# Nanobody designs against a bacterial plasmid stabilization protein

Target, a bacterial plasmid stabilization protein (possibly a single domain of it): MNYAVLVTDHVRRYAEGLPAEMKQLFVGAHTILSENPHKGHAMVGRLEGLRRFKAGPFRLVYEVDEKRRTLTTLMISWDS

Starting nanobody, numbered sequentially along the chain: QVQLVESGGGLVQPGGSLRLSCAASGIFSERLAMGWYRQAPGKQRELVARSLSDDFLIYADSVKGRFTISRDNDKSTVYLQMNSLKPEDTAVYYCNIIVLLRDGDSLERSWGQGTQVTVSS

In silico complex, binder last:
Amino acid sequence: MNYAVLVTDHVRRYAEGLPAEMKQLFVGAHTILSENPHKGHAMVGRLEGLRRFKAGPFRLVYEVDEKRRTLTTLMISWDS
Amino acid sequence: QVQLVESGGGLVQPGGSLRLSCAASGIFSERLAMGWYRQAPGKQRELVARSLSDDFLIYADSVKGRFTISRDNDKSTVYLQMNSLKPEDTAVYYCNIIVLLRDGDSLERSWGQGTQVTVSS
Repeated sequence: MNYAVLVTDHVRRYAEGLPAEMKQLFVGAHTILSENPHKGHAMVGRLEGLRRFKAGPFRLVYEVDEKRRTLTTLMISWDS
Repeated sequence: QVQLVESGGGLVQPGGSLRLSCAASGIFSERLAMGWYRQAPGKQRELVARSLSDDFLIYADSVKGRFTISRDNDKSTVYLQMNSLKPEDTAVYYCNIIVLLRDGDSLERSWGQGTQVTVSS
């Protein structure tokens, strides 16, 4: 059963500004994560509880609420 | 570094109201997510309310219709209006904020020190 995908205002604005090809990558990444949010890697230290996932040129940072079965993408940036 | 200070807790009778405030200070580019959590003695910390955007608010089922999260976009303050308080709302309430740092590529998650809310029956 898939997780619901939520995004912050920051991520929504970022995605709206992407070229069509990059929007497809954004959507595809979230499809993958909605099926298995543990595909990303757990973060450590002060960011413990958050996860990161590489989607082509993007790095997604997100969190998972297992009780509500949601994932929330908090930030997206270029993978440099 | 972002630092959070909660205030507005206290002792109140069942059916009463309190308004919690969380003031954020420090250097950051943007607030990504803001929320209130609570922890009662012997229990795990639980989500009470979360704001992901002006239009996207999440509430625990136990507080829906009674609590309202809001924020002052001109000031770095997050609020929790708590109405129709019940003894089971007794807990330490913590503010949490996740910010984007000025490099545009890093996050910081910060917790406040907590403010006690006691609903006396």

All structures and mutation effects here are computed by comparing predicted interfaces, and none is measured.

## Design 1: Leu32 to Trp

For Leu32 to Trp in the binder's CDR1, the model expects binding to fall sharply. Leucine rests against His10, on a target helix, whereas the tryptophan variant cannot be placed reliably on the target. The indole may be too bulky for this spot. The starting nanobody remains the parent sequence.

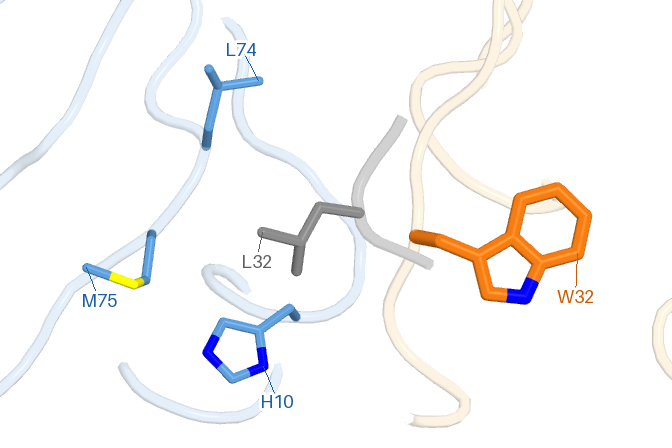
Leu32 to Trp, overlaid on the parent's pose, with the old side chain gray, the new one orange, and target His10, Leu74 and Met75 blue. These views use one predicted model apiece and draw its polar contacts as dashes; a bond that most other predictions lack is treated as absent in the text.

## Design 2: Leu52 to Arg

By the model's reckoning, the Leu52 to Arg variant is a weaker binder than the parent sequence. This CDR2 leucine lies against the target's strand residues Leu6 and Thr72. Arginine adds a salt bridge to target Glu63 and a hydrogen bond to Thr72, but leaves Leu6. The polar gains apparently do not repay the lost hydrophobic contact, perhaps because the binder's Arg50 already pairs with Glu63. Leucine stays.

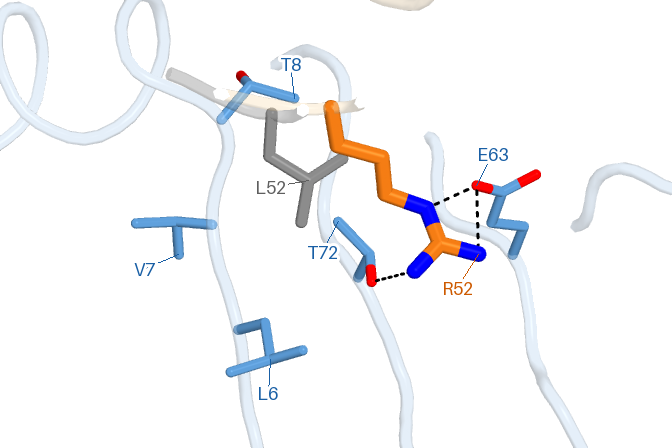
Leu52 to Arg, with target Leu6, Val7, Thr8, Glu63 and Thr72.

## Design 3: Glu108 to Asp

The Glu108 to Asp variant is predicted to bind the target more avidly than the parent sequence. In CDR3, glutamate only grazes Arg46 on a target loop. Aspartate forms a salt bridge with it, and the binder's Ser110 gains a hydrogen bond to the same arginine. With charge unchanged, the shorter side chain probably positions the carboxylate better. This variant becomes the parent sequence.

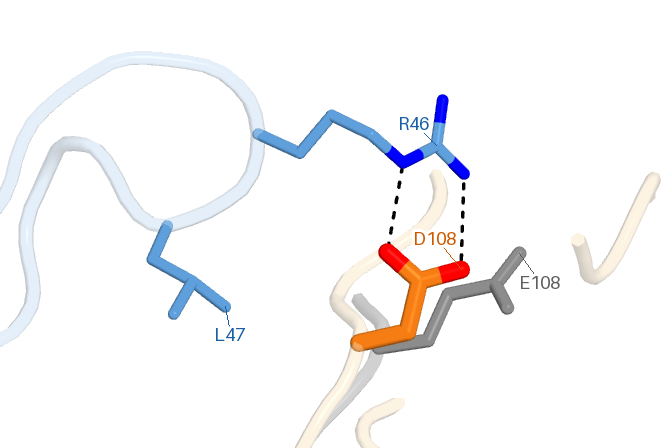
Glu108 to Asp, with target Arg46 and Leu47.

## Design 4: Leu32 to Tyr

Binding after Leu32 to Tyr is predicted to deteriorate greatly. Where leucine sits against the target's His10, tyrosine leaves the model without a dependable arrangement of the complex. Together with tryptophan, this suggests that the site has little room for a large aromatic ring. The mutation is dropped.

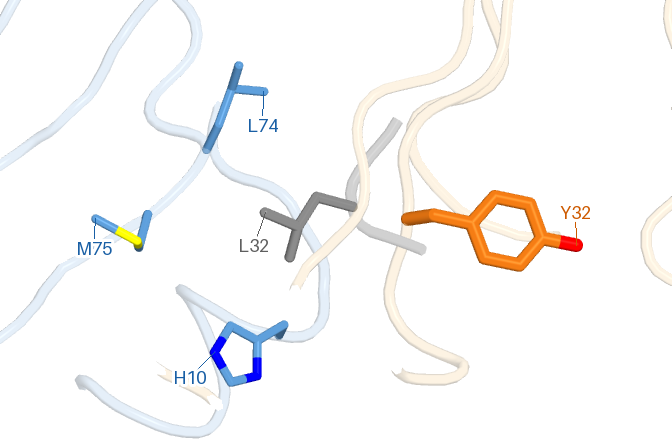
Leu32 to Tyr, with target His10, Leu74 and Met75.

## Design 5: Glu30 to Asp

For Glu30 to Asp, the model expects binding to fall. The CDR1 glutamate leans on the target's His10, hydrogen-bonds to it, and forms a salt bridge with Arg13 on the same helix. Aspartate keeps the salt bridge but loses both interactions with histidine. One methylene shorter, it seems unable to serve both partners, and Glu30 is retained.

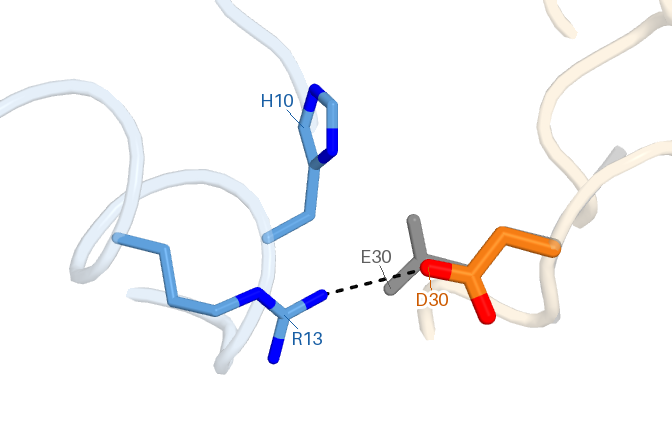
Glu30 to Asp, with target His10 and Arg13.

## Design 6: Leu100 to Ala

By the model's reckoning, the Leu100 to Ala variant is about as good a binder as the parent sequence. The CDR3 leucine lies against the target's Met75, which alanine only brushes, while the binder's Leu52 picks up contact with target Thr8. Either the Met75 contact contributes little or the gain elsewhere offsets it. The parent sequence is unchanged.

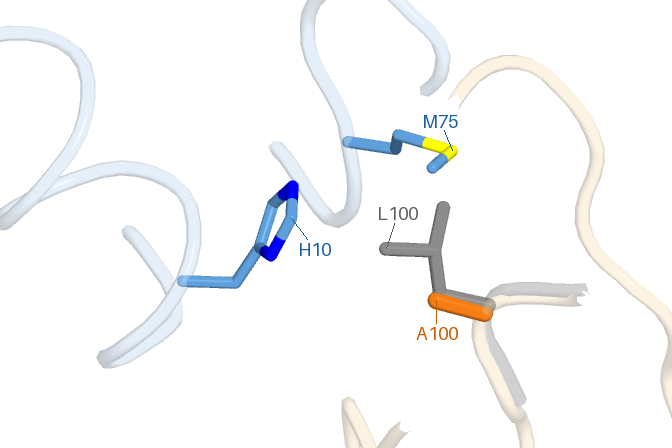
Leu100 to Ala, with target His10 and Met75.

## Design 7: Asp108 to Met

The Asp108 to Met variant is expected to bind less avidly than the parent sequence. Uncharged methionine cannot keep the salt bridge to the target's Arg46 and hardly reaches that residue. The hydrogen bond from the binder's Ser110 disappears too. This supports a role for a well-placed negative charge, and Asp108 stays.

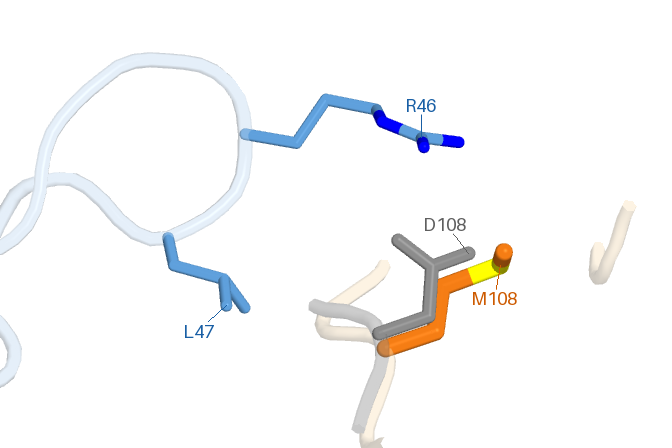
Asp108 to Met, with target Arg46 and Leu47.

## Design 8: Glu30 to Gln

Binding after Glu30 to Gln is predicted to weaken. Glutamine has glutamate's length and preserves both the hydrogen bond and the close contact with the target's His10, but its neutral amide gives up the salt bridge to Arg13. The binder's Leu52 gains contact with target Thr8, apparently too little to compensate. Charge seems to matter alongside reach, and glutamate is kept.

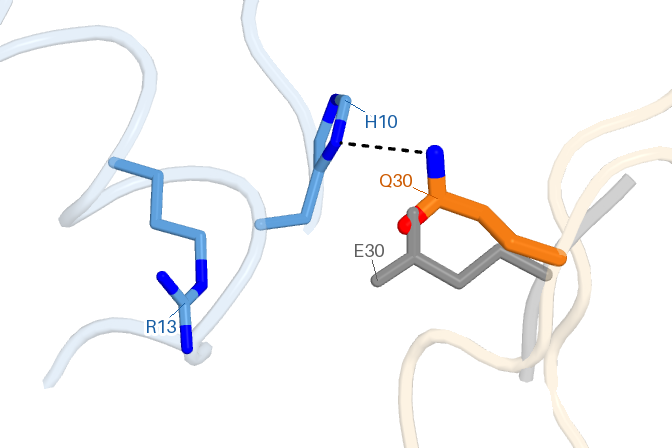
Glu30 to Gln, with target His10 and Arg13.

## Design 9: Leu107 to Tyr

For Leu107 to Tyr, the model expects binding to fall steeply. This CDR3 leucine nestles among the target's Leu47, Val61 and Met75, a hydrophobic patch suited to an aliphatic side chain. With tyrosine, no trustworthy binding mode emerges. Its longer, rigid ring and polar hydroxyl may be hard to accommodate there, and the mutation is discarded.

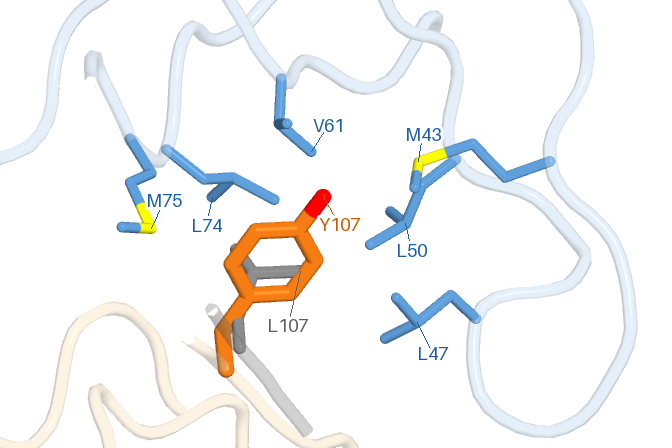
Leu107 to Tyr, with target Met43, Leu47, Leu50, Val61, Leu74 and Met75.

## Design 10: Glu30 to Asn

By the model's reckoning, the Glu30 to Asn variant is a far weaker binder than the parent sequence. Glutamate engages the target's His10 and Arg13, while asparagine makes no consistent contact with the target. Being both shorter and neutral, it plausibly combines the shortcomings of aspartate and glutamine. Glu30 remains.

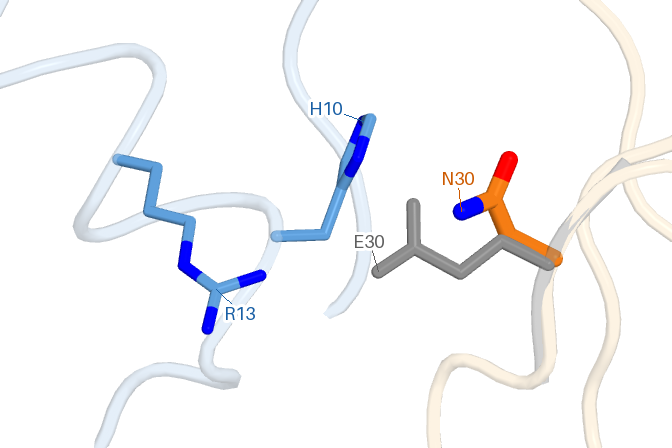
Glu30 to Asn, with target His10 and Arg13.

## Design 11: Arg109 to Gln

The Arg109 to Gln variant is predicted to bind more avidly than the parent sequence. The CDR3 arginine hydrogen-bonds to the backbone of target Glu48 and touches Leu50. Glutamine keeps both interactions and adds hydrogen bonding to target Arg46, involving the backbones of both residues.

Two hydrogen bonds are lost elsewhere, from the binder's Asp105 backbone to target Arg59 and from its Ser110 to target Arg46. Even so, a compact amide may fit this loop more closely, and it avoids a positive charge near Arg46. This variant becomes the parent sequence.

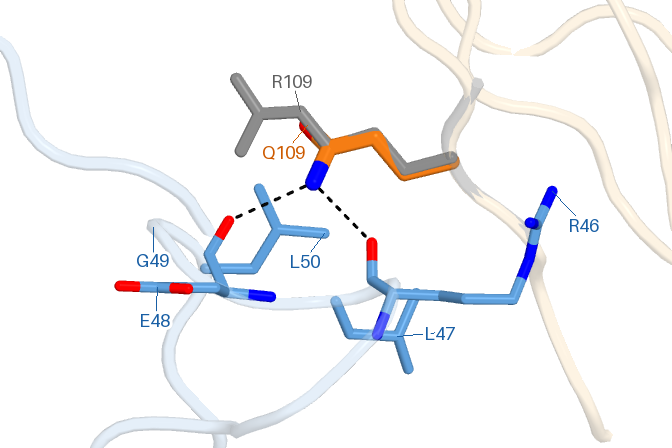
Arg109 to Gln, with target Arg46, Leu47, Glu48, Gly49 and Leu50.

## Design 12: Ala33 to Val

Binding after Ala33 to Val is predicted to deteriorate greatly. The CDR1 alanine skims the target's Leu74, and valine adds only a faint contact with Thr8. Meanwhile, the binder's Glu30 loses its hold on target His10, and its Val2 loses a backbone hydrogen bond to target Arg46. The local contacts do not explain so large a drop, though a branched side chain might shift the binder. Alanine stays.

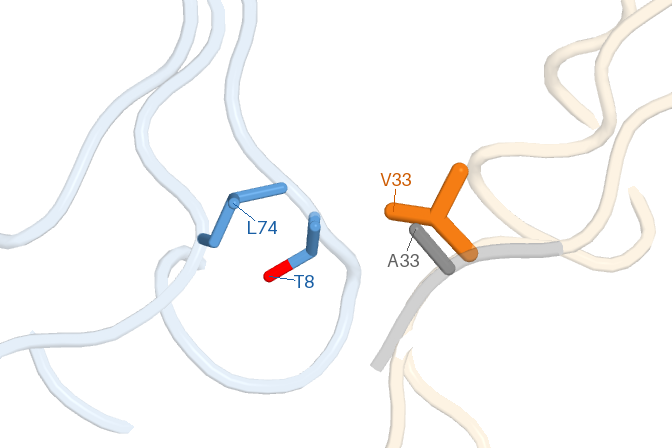
Ala33 to Val, with target Thr8 and Leu74.

## Design 13: Asp108 to Tyr

For Asp108 to Tyr, the model expects binding to fall sharply. Tyrosine lies against the target's Arg46 and hydrogen-bonds to it, but the salt bridge is gone. The binder also loses the backbone hydrogen bonds from Val2 and Gln109 to that arginine, and its Asp105 leaves target Ser77. The ring probably disturbs the surrounding network, so Asp108 is retained.

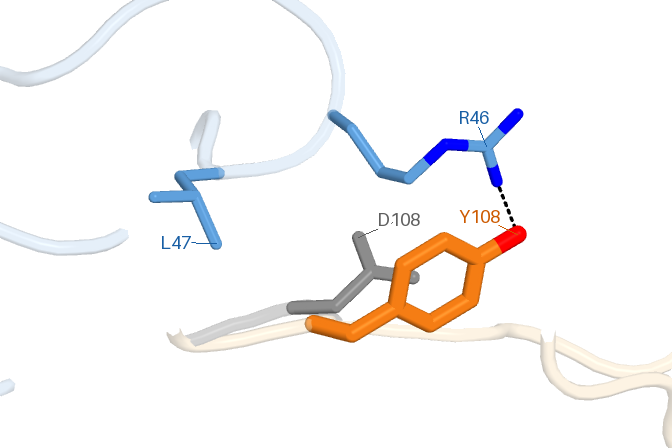
Asp108 to Tyr, with target Arg46 and Leu47.

## Design 14: Leu52 to Ile

By the model's reckoning, the Leu52 to Ile variant is a stronger binder than the parent sequence. Leucine here contacts the target's Leu6, Thr8 and Thr72 and shares a backbone hydrogen bond with Asp9. Isoleucine keeps only Leu6 and Thr72. The binder's Asp54 now makes a backbone hydrogen bond to Asp9, bringing two negative charges close, and its Glu30 no longer leans on target His10.

These contacts do not clearly account for the gain, although isoleucine's branching may seat CDR2 better while preserving the hydrophobic contact. This variant becomes the parent sequence.

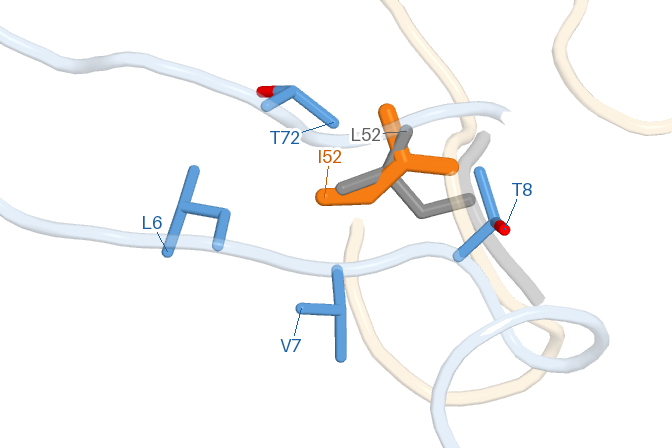
Leu52 to Ile, with target Leu6, Val7, Thr8 and Thr72.

## Design 15: Glu30 to Tyr

The Glu30 to Tyr variant is expected to bind less avidly than the parent sequence. At this stage glutamate contributes just its salt bridge to the target's Arg13. Tyrosine restores contact with His10 and hydrogen-bonds to Arg13, but touching both residues apparently cannot replace the charge pair. Glutamate is kept.

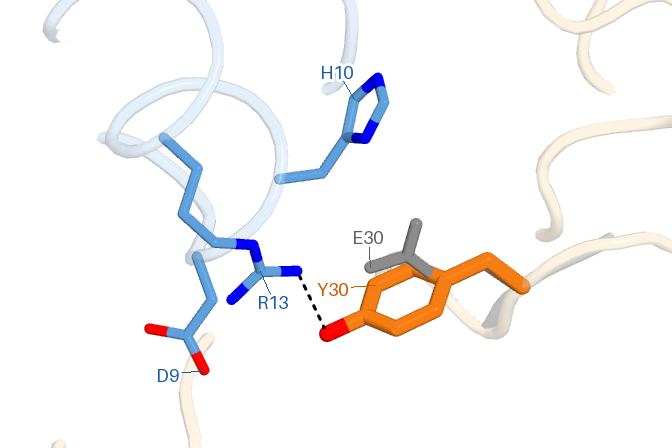
Glu30 to Tyr, with target Asp9, His10 and Arg13.

## Design 16: Gln109 to Arg

Binding after Gln109 to Arg is predicted to weaken. Arginine keeps the hydrogen bond to the target's Glu48 backbone but loses glutamine's interactions with Arg46 and Leu50. The binder's Val2 also releases target Arg46, although its Ser110 regains that partner and its Glu30 again touches target His10. The reversal supports the preference for glutamine, now with Ile52 present, and Gln109 stays.

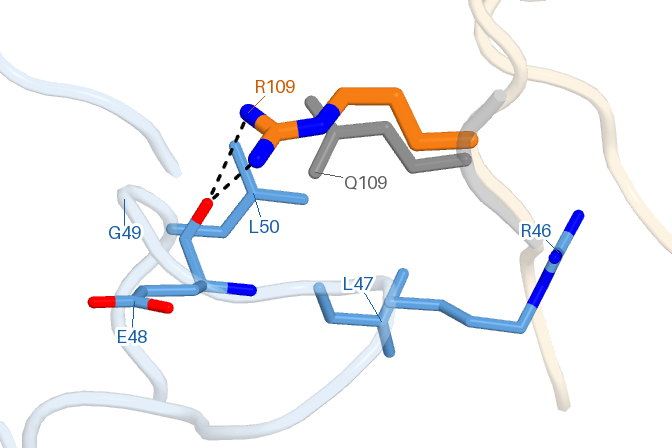
Gln109 to Arg, with target Arg46, Leu47, Glu48, Gly49 and Leu50.

## Design 17: Leu32 to Gly

For Leu32 to Gly, the model expects binding to fall steeply. Leucine's contact with the target's His10 vanishes, and glycine makes no lasting replacement. The binder's Leu100 now touches His10, but its Val2, Asp105 and Gln109 lose contacts with target Arg46, Ser77 and Leu50, respectively. Glycine may leave a gap and loosen CDR1. Alongside the aromatic variants, this points to a need for intermediate size, and leucine stays.

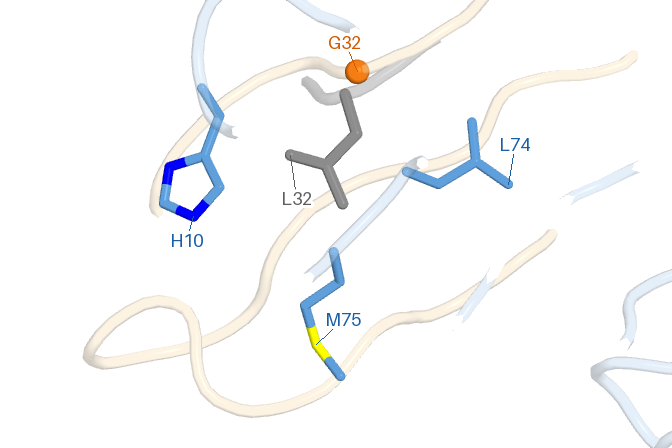
Leu32 to Gly, with target His10, Leu74 and Met75.

## Final design

The best design carries Glu108 to Asp, Arg109 to Gln and Leu52 to Ile. It is predicted to bind far better than the starting nanobody, with a confidently modelled interface.

Final sequence: QVQLVESGGGLVQPGGSLRLSCAASGIFSERLAMGWYRQAPGKQRELVARSISDDFLIYADSVKGRFTISRDNDKSTVYLQMNSLKPEDTAVYYCNIIVLLRDGDSLDQSWGQGTQVTVSS

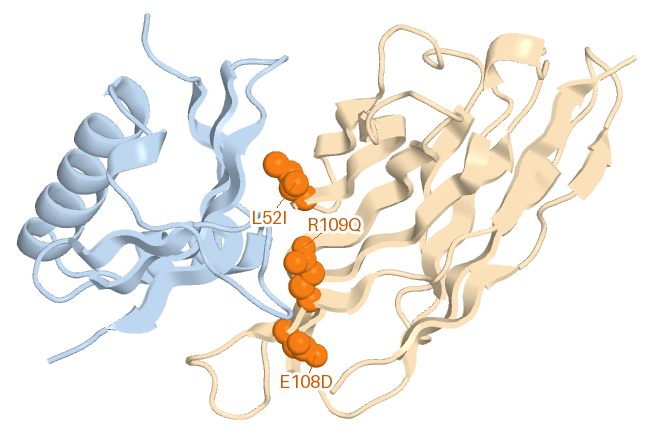
The final complex, with the target pale blue, the binder pale orange, and side chains that differ from the start as orange spheres.

## What this target wants from a binder

At the target's Arg46 loop, the predictions favor a short acid at binder position 108 and a neutral amide at 109. Asp108 pairs with the arginine while Gln109 hydrogen-bonds to the loop backbone, and the binder's Gln1 and Val2 also engage Arg46.

At the target's helix, they favor glutamate at binder position 30, which combines reach with a charge for Arg13, and the medium-sized Leu32 against His10.

On the target's strands and adjoining loop, they favor aliphatic side chains: binder Ile52 against Leu6 and Thr72, and binder Leu107 against Leu47, Val61 and Met75. The binder's Arg50, Phe56 and Ile98 also contact this face, but their importance is untested. Its position 100 tolerates alanine.

The predictions argue against large aromatics at binder positions 32, 107 and 108, glycine at 32, valine at 33, arginine at 52 or 109, and neutral replacements for the acids at 30 and 108.